Sequence changes in a minibinder designed against Gp10

The starting design was a 94-residue minibinder that lay against Gp10, from an unclassified member of the Caudoviricetes, using its helix and its last strand. All structures and binding effects were evaluated computationally, and none was measured.

Target sequence (possibly a single domain of Gp10): MMAVIRTRDGELRNLYDVRPNAYNWGEQLELVYSLLDEALAGASVGGIWRNKNPTPIVSLKYPYTTFEVESSKEDNEHGLMVYVDIEFFDRGLTSGGIDKLADLVNNELDHKRHLYDKYYVRTELEHDRDIPDETDRELLRRSVAMTFYIERRES

Starting binder sequence: HIERYEYHWEVDDRDADVTVERDGDELFIIIEYDGVIFEIYAYLDGDEIVLDVEASNDDDEEVIDIIRKIRFNLFQLLQLFGFPPGAPILIELQ

This is the structural model for those sequences.
Amino acid sequence: MMAVIRTRDGELRNLYDVRPNAYNWGEQLELVYSLLDEALAGASVGGIWRNKNPTPIVSLKYPYTTFEVESSKEDNEHGLMVYVDIEFFDRGLTSGGIDKLADLVNNELDHKRHLYDKYYVRTELEHDRDIPDETDRELLRRSVAMTFYIERRES
Amino acid sequence: HIERYEYHWEVDDRDADVTVERDGDELFIIIEYDGVIFEIYAYLDGDEIVLDVEASNDDDEEVIDIIRKIRFNLFQLLQLFGFPPGAPILIELQ
């Protein structure tokens, strides 16, 4: 995502230009979203959503992706540790669609290093599993859990 | 034909009340958060999403800080109403 703010006196500010040495929930969410969006490369046609997909049922497109973020507040010598539960949803006769999304995420993020704005990020796969949906048998679900190790770059 | 939607967000342990009025491809969004009322007119200008923002707070630095806090929720809202994900966004403070 690229966003710019024009102030009332005409000055341009980058929306992602945060104050020095600040970690905040919004930055963590955007960092996670951005890395997922890059990894999925448009294959999640129903979108990438935090927690749940708010799209009305009549407009819902598949496959889609959700993620939940659990931020550890414990600092280690390398920065923050952020746990991300990623879930893929599809409908159909086979799991090929959600398997493709899981493959994209795993291939692009497992044991990888990234630069995101002012941060160095290392991503690792924790586990990957199918989830049966007991209330909707036609809904295909797969879960991928990852850890994001986030460290502010010195400048 | 104008459609009206209401949402409630929780951002940084504070509540935000959100109203969206949709007029074709354009949105008028009202957000009440942290003592500030934002009136946002959202539309596409070519490949760019433009947000014309009037805020009840006349301190641009405080307004920008608040926008940074709510930006993820705001961008998810734009995606929900069909704005292209990944499009560049220009926020104009009025």
């Amino acid at each position: 995502m690229m966003a710019v703010i024009r102030t009332r006196d005409g000055e341009l500010r980058n929306l992602y230009d945060v104050r020095p040495n600040a970690y905040n929930w919004g930055e963590q969410l955007e960092l996670v979203y951005s890395l997922l969006d890059e990894a999925l490369a448009g294959a999640s046609v129903g979108g990438i959503w935090r927690n749940k997909n708010p799209t009305p049922i009549v407009s819902l497109k598949y496959p889609y992706t959700t993620f939940e973020v659990e931020s550890s507040k414990e600092d280690n010598e390398h920065g923050l540790m952020v746990y991300v539960d990623i879930e893929f949803f599809d409908r159909g006769l086979t799991s090929g669609g959600i398997d493709k999304l899981a493959d994209l995420v795993n291939n692009e993020l497992d044991h990888k290093r990234h630069l995101y704005d002012k941060y160095y990020v290392r991503t690792e796969l924790e586990h990957d599993r199918d989830i049966p949906d007991e209330t909707d048998r036609e809904l295909l679900r797969r879960s991928v859990a990852m850890t994001f190790y986030i460290e502010r770059r010195e400048s | 034909h104008i459609e009206r939607y209401e949402y409630h967000w929780e951002v940084d342990d504070r509540d935000a009340d959100v109203t969206v009025e949709r007029d074709g491809d354009e949105l008028f969004i009202i957000i009440e958060y942290d003592g500030v009322i934002f009136e946002i007119y959202a539309y596409l200008d070519g490949d760019e999403i433009v947000l014309d923002v009037e805020a009840s707070n006349d301190d641009d630095e405080e307004v920008i800080d608040i926008i940074r806090k709510i930006r993820f929720n705001l961008f998810q809202l734009l995606q929900l109403f069909g704005f292209p994900p990944g499009a560049p966004i220009l926020i104009e403070l009025q």

In the last strand, binder I89, I91 and L93 paired through their backbones with target M2, V4 and R6. Along the helix, binder D60 and E61 formed salt bridges with target R8 and R13, F72 nestled among target L29, E30, Y33, R50 and F67, and Q76, Q79 and L80 rested against target W49. Each round mutated the best design so far, called the template, and was compared with it. Mutations always refer to the binder.

Round 1. Applied to the starting template, Q76R and Q79E were predicted to be binding-neutral. In the helix, Q76 had hydrogen-bonded to the backbone of target I48 and R50. R76 gave up those bonds but lay against target Y33 and W49, while E79 left W49 and only grazed Y33. Arginine can stack on aromatic rings, which may have offset the losses. Neither mutation was kept.

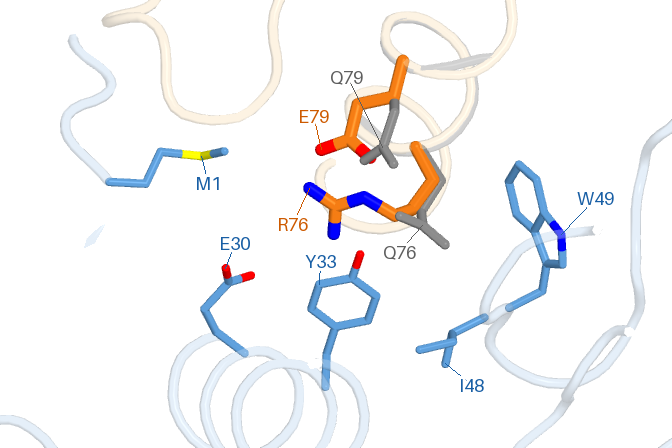
Q76R and Q79E near target Y33, I48 and W49, with the old binder laid onto the new pose, old side chains in gray, new ones in orange and target residues in blue. Here and below, any dashes link polar atoms that lie close in one sampled model; the text goes by what most predictions agree on, which may be fewer bonds.

Round 2. N57L was computed to be neutral for binding. This loop residue hydrogen-bonded to target R8 through its backbone, which leucine did equally, so the side chain probably mattered little. The template was unchanged.

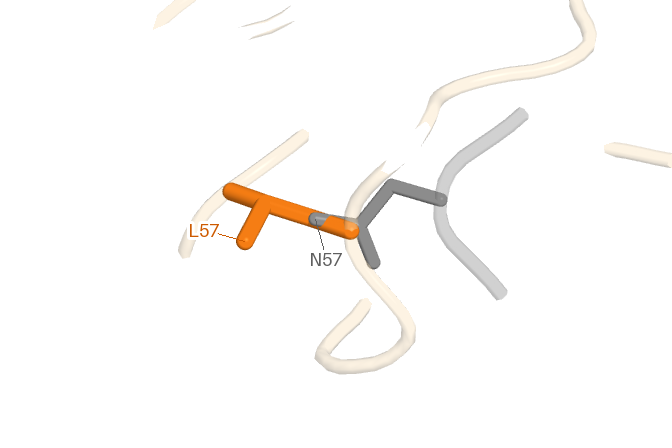
N57L, with no target residue close enough to be drawn.

Round 3. When the binder took on R71I and F72Y in its helix, its predicted engagement with the target was preserved. I71 still touched target L15 but lacked the arginine's contact with Y16 and its salt bridge to E30. Y72 retained only L29 and R50 of the target residues around F72, and binder Q76 lost its hydrogen bonds. The contacts did not explain why these losses were tolerated. The pair was not adopted.

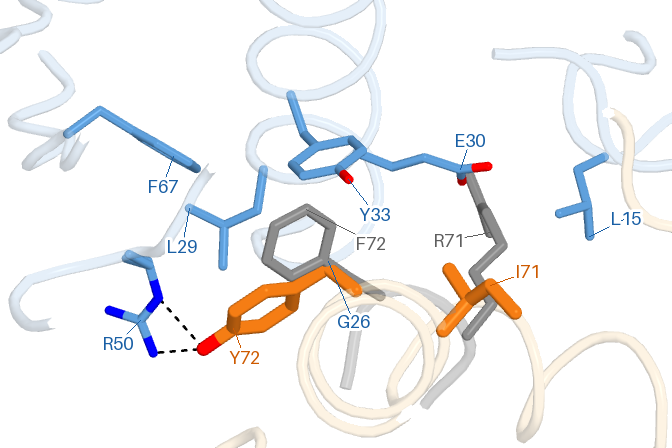
R71I and F72Y with target L15, L29, E30, Y33, R50 and F67.

Round 4. Introducing D60N and E61Y at the start of the helix neither favored nor disfavored predicted binding. The salt bridges to target R8 and R13 gave way to hydrogen bonds with the same arginines. N60 also removed a negative charge from beside target D9, so relief of repulsion may have balanced the lost attraction. The template stayed as it was.

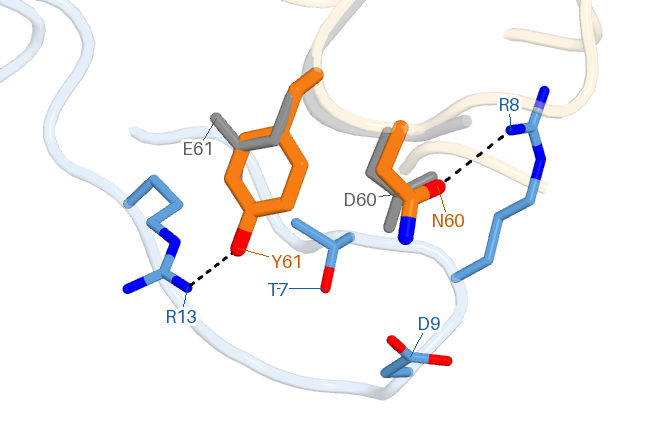
D60N and E61Y beside target T7, R8, D9 and R13.

Round 5. I91M was binding-neutral in the prediction. In the last strand, methionine maintained the backbone pairing with target V4 and R6 and the contact with I5. Its longer side chain also reached target L15, but binder R71 and F75 lost touch with that residue, suggesting that one hydrophobic contact had been traded for another. The mutation was dropped.

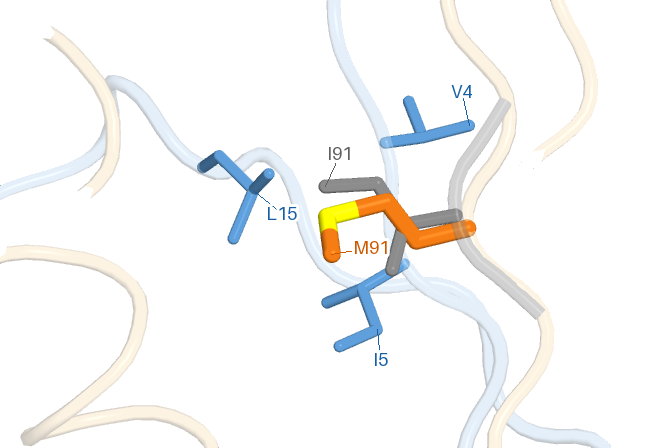
I91M with target V4, I5 and L15.

Round 6. With F75Y and Q79R in the helix, the binder's engagement with the target was predicted to be enhanced. F75 had faced target M1, A3 and L15, whereas Y75 lay against Y33. R79 left target W49, also met Y33 and formed a salt bridge with D37. The binder's first strand joined the interface too, with Y7 against target W49 and T55, and H8 bonded backbone to backbone with target P54. The charge pair and the wider footprint plausibly both helped, although neither mutation was tested alone. Both entered the template.

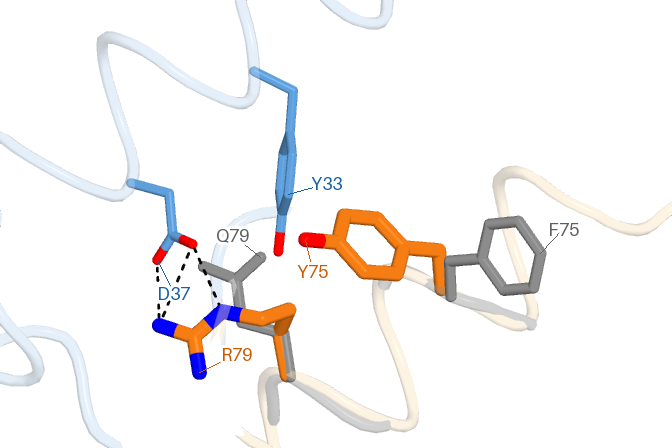
F75Y and Q79R with target Y33 and D37, the old binder laid onto the new pose.

Round 7. Applied to the new template, E32D disfavored predicted binding. Neither glutamate nor aspartate at this third-strand position made a steady contact with the target. However, binder Y7 and H8 lost their recently acquired contacts, which suggested an indirect effect on how the first strand sat. The template retained E32.

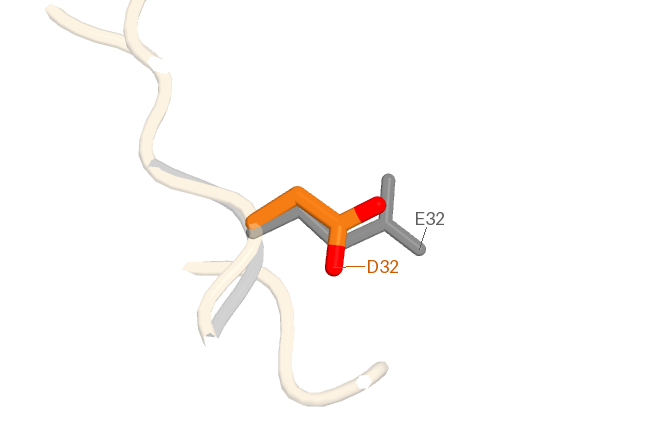
E32D, with the old binder laid onto the new pose and no target residue near enough to draw.

Round 8. The combination of R71F and E92H was a predicted gain for binding. In the helix, R71 had touched target L15 and Y16 and formed a salt bridge with E30; F71 instead lay against target M1 and L15. In the last strand, H92 stayed against target R6 without the glutamate's salt bridge. An aromatic ring may have suited the nonpolar surface around L15, but its contribution could not be separated from that of H92. Both were carried forward.

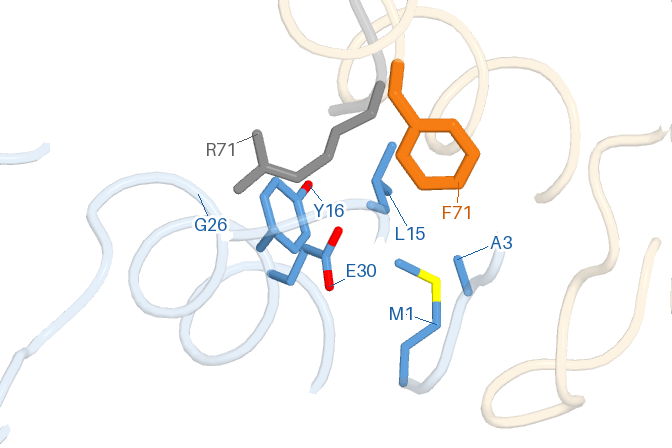
R71F among target M1, A3, L15, Y16 and E30.

Round 9. When this template took on E32D, its predicted engagement with the target was greatly enhanced. Position 32 again had no steady target contact. Elsewhere, binder Y7 regained a contact with target W49 that had lapsed in round 8, E10 settled against target K52, and Y75 reached target E30. The same mutation had been unfavorable before F71 and H92 were present, so its effect appeared to be indirect and dependent on background; the contacts did not reveal the mechanism. D32 joined the template.

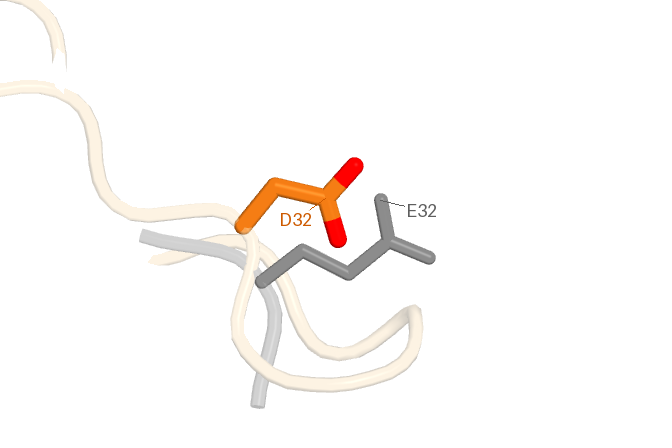
E32D, with no target residue within drawing distance.

Round 10. Made together, E10Y and Y75R disfavored binding in the model. In the first strand, Y10 lost the glutamate's salt bridge to target K52 and found no steady partner. In the helix, R75 formed a salt bridge with target E30 but gave up the tyrosine's packing against E30 and Y33 and its hydrogen bond to S34. Binder Y7 and H8 also lost contacts. The new charge pair apparently could not compensate, and both mutations were discarded.

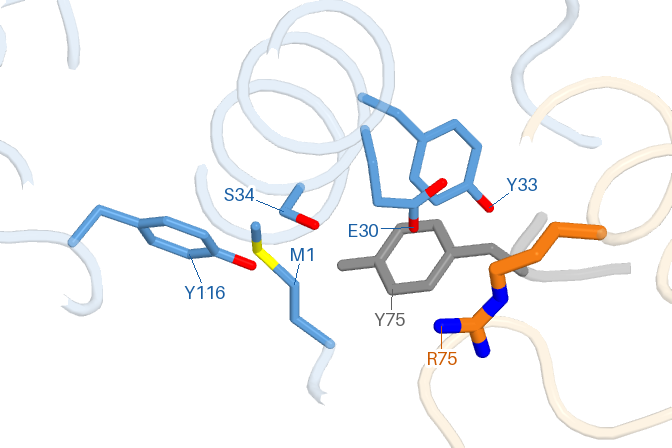
Y75R with target M1, E30, Y33, S34 and Y116.

Round 11. Y7K was a large predicted loss for binding. Y7, in the first strand, had rested on target W49, P54 and T55, whereas lysine made no steady contact. Binder H8 and W9 came away from target P54, and E10 no longer packed against target K52. A flexible, charged side chain was probably a poor substitute for a ring against tryptophan and proline. The template was retained.

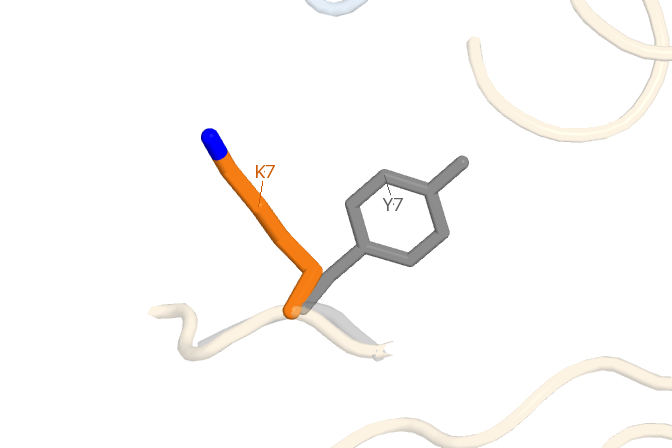
Y7K, with the old binder laid onto the new pose and no target residue close enough to show.

Round 12. With Y7I, the binder's modelled engagement with the target was severely impaired. Isoleucine touched target P54 but not W49 or T55, and the backbone bond from binder H8 to P54 was again lost. Together with round 11, this suggested that hydrophobicity alone was insufficient and that the reach and flat face of tyrosine held the strand in place. Y7 was kept.

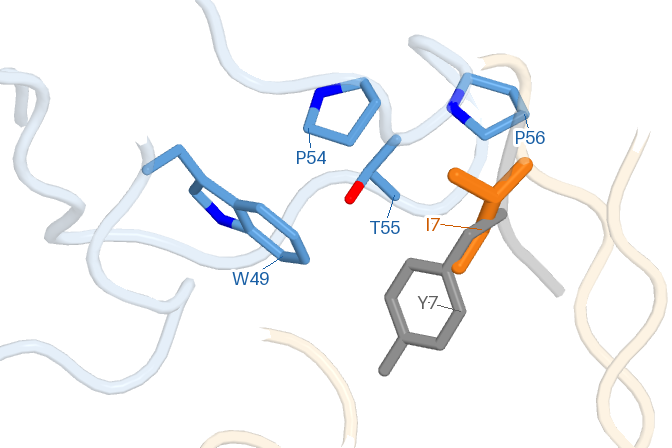
Y7I with target W49, P54, T55 and P56.

Round 13. Applied to the template, F71K strongly disfavored predicted binding. Lysine preserved the contact with target L15 and added Y16, but formed no salt bridge with E30 as the original arginine had. Further along the helix, binder Y75 lost target E30 and S34, and L77 lost target W49. In this background, the ring may have helped seat the helix as a whole. F71 remained.

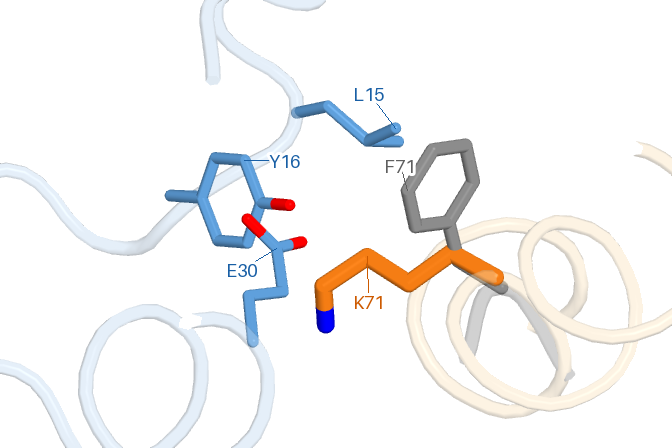
F71K with target L15, Y16 and E30.

Round 14. The first-strand pair E6A and E10N was a major loss for computed binding. E6 had only brushed target T55 and P56, while E10 had formed a salt bridge with target K52; neither replacement made a steady contact. Binder Y7 lost target W49, and H8 and W9 lost target P54. As in round 10, removing the charge opposite K52 coincided with a looser first strand, although neither round isolated that change. The pair was set aside.

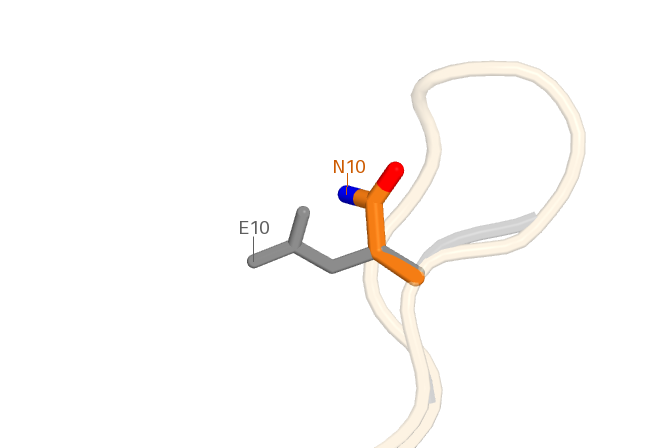
E10N, with the old binder laid onto the new pose and no target residue close enough to appear.

Round 15. When the helix took on E61F and L77R, predicted engagement with the target was greatly impaired. F61 lost the salt bridge to target R13 and made no steady contact. L77 had lain against target W49, whereas R77 met target P54, from which binder H8 and W9 withdrew. Since position 61 had lost its charge in round 4 without a net penalty, crowding of the first strand by arginine was a plausible, though unproven, cause. Neither mutation was kept.

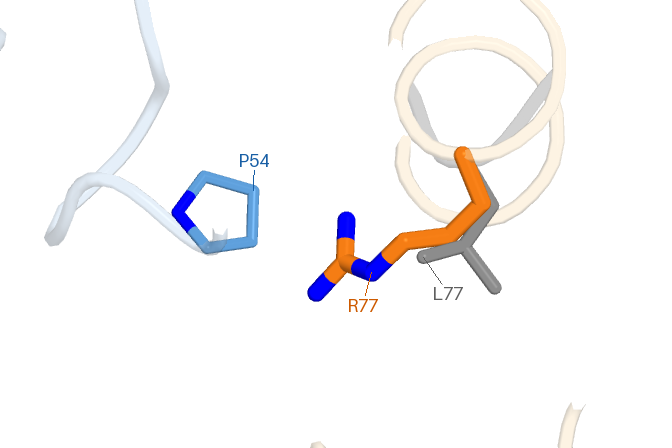
L77R beside target P54, with the old binder laid onto the new pose.

The best design was that of round 9, carrying E32D, R71F, F75Y, Q79R and E92H. Its predicted binding was far better than that of the starting design, and its interface was modelled with confidence.

Final binder sequence: HIERYEYHWEVDDRDADVTVERDGDELFIIIDYDGVIFEIYAYLDGDEIVLDVEASNDDDEEVIDIIRKIFFNLYQLLRLFGFPPGAPILIHLQ

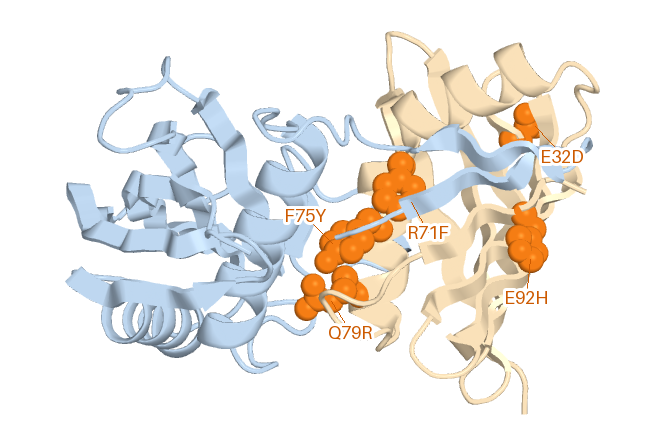
The final complex, with the target in pale blue, the binder in pale orange and side chains that differ from the start as orange spheres.

Overall, the predictions favored a binder that kept the backbone pairing of positions 89, 91 and 93 with target M2, V4 and R6, and extended the interface to target W49 and P54. That extension was best served by tyrosine at binder position 7, a backbone bond from position 8, and glutamate at 10 opposite target K52. On the helix, the favored set was phenylalanine at 71 against target L15, aromatic residues at 72 and 75 near target E30 and Y33, leucine at 77 against target W49, and arginine at 79 opposite target D37. Polar groups at 60 and 61 sufficed for target R8 and R13, and aspartate at 32 helped only once F71 and H92 were present. The predictions argued against lysine or isoleucine at 7, lysine at 71, and the combinations that removed E10 or placed arginine at 75 or 77.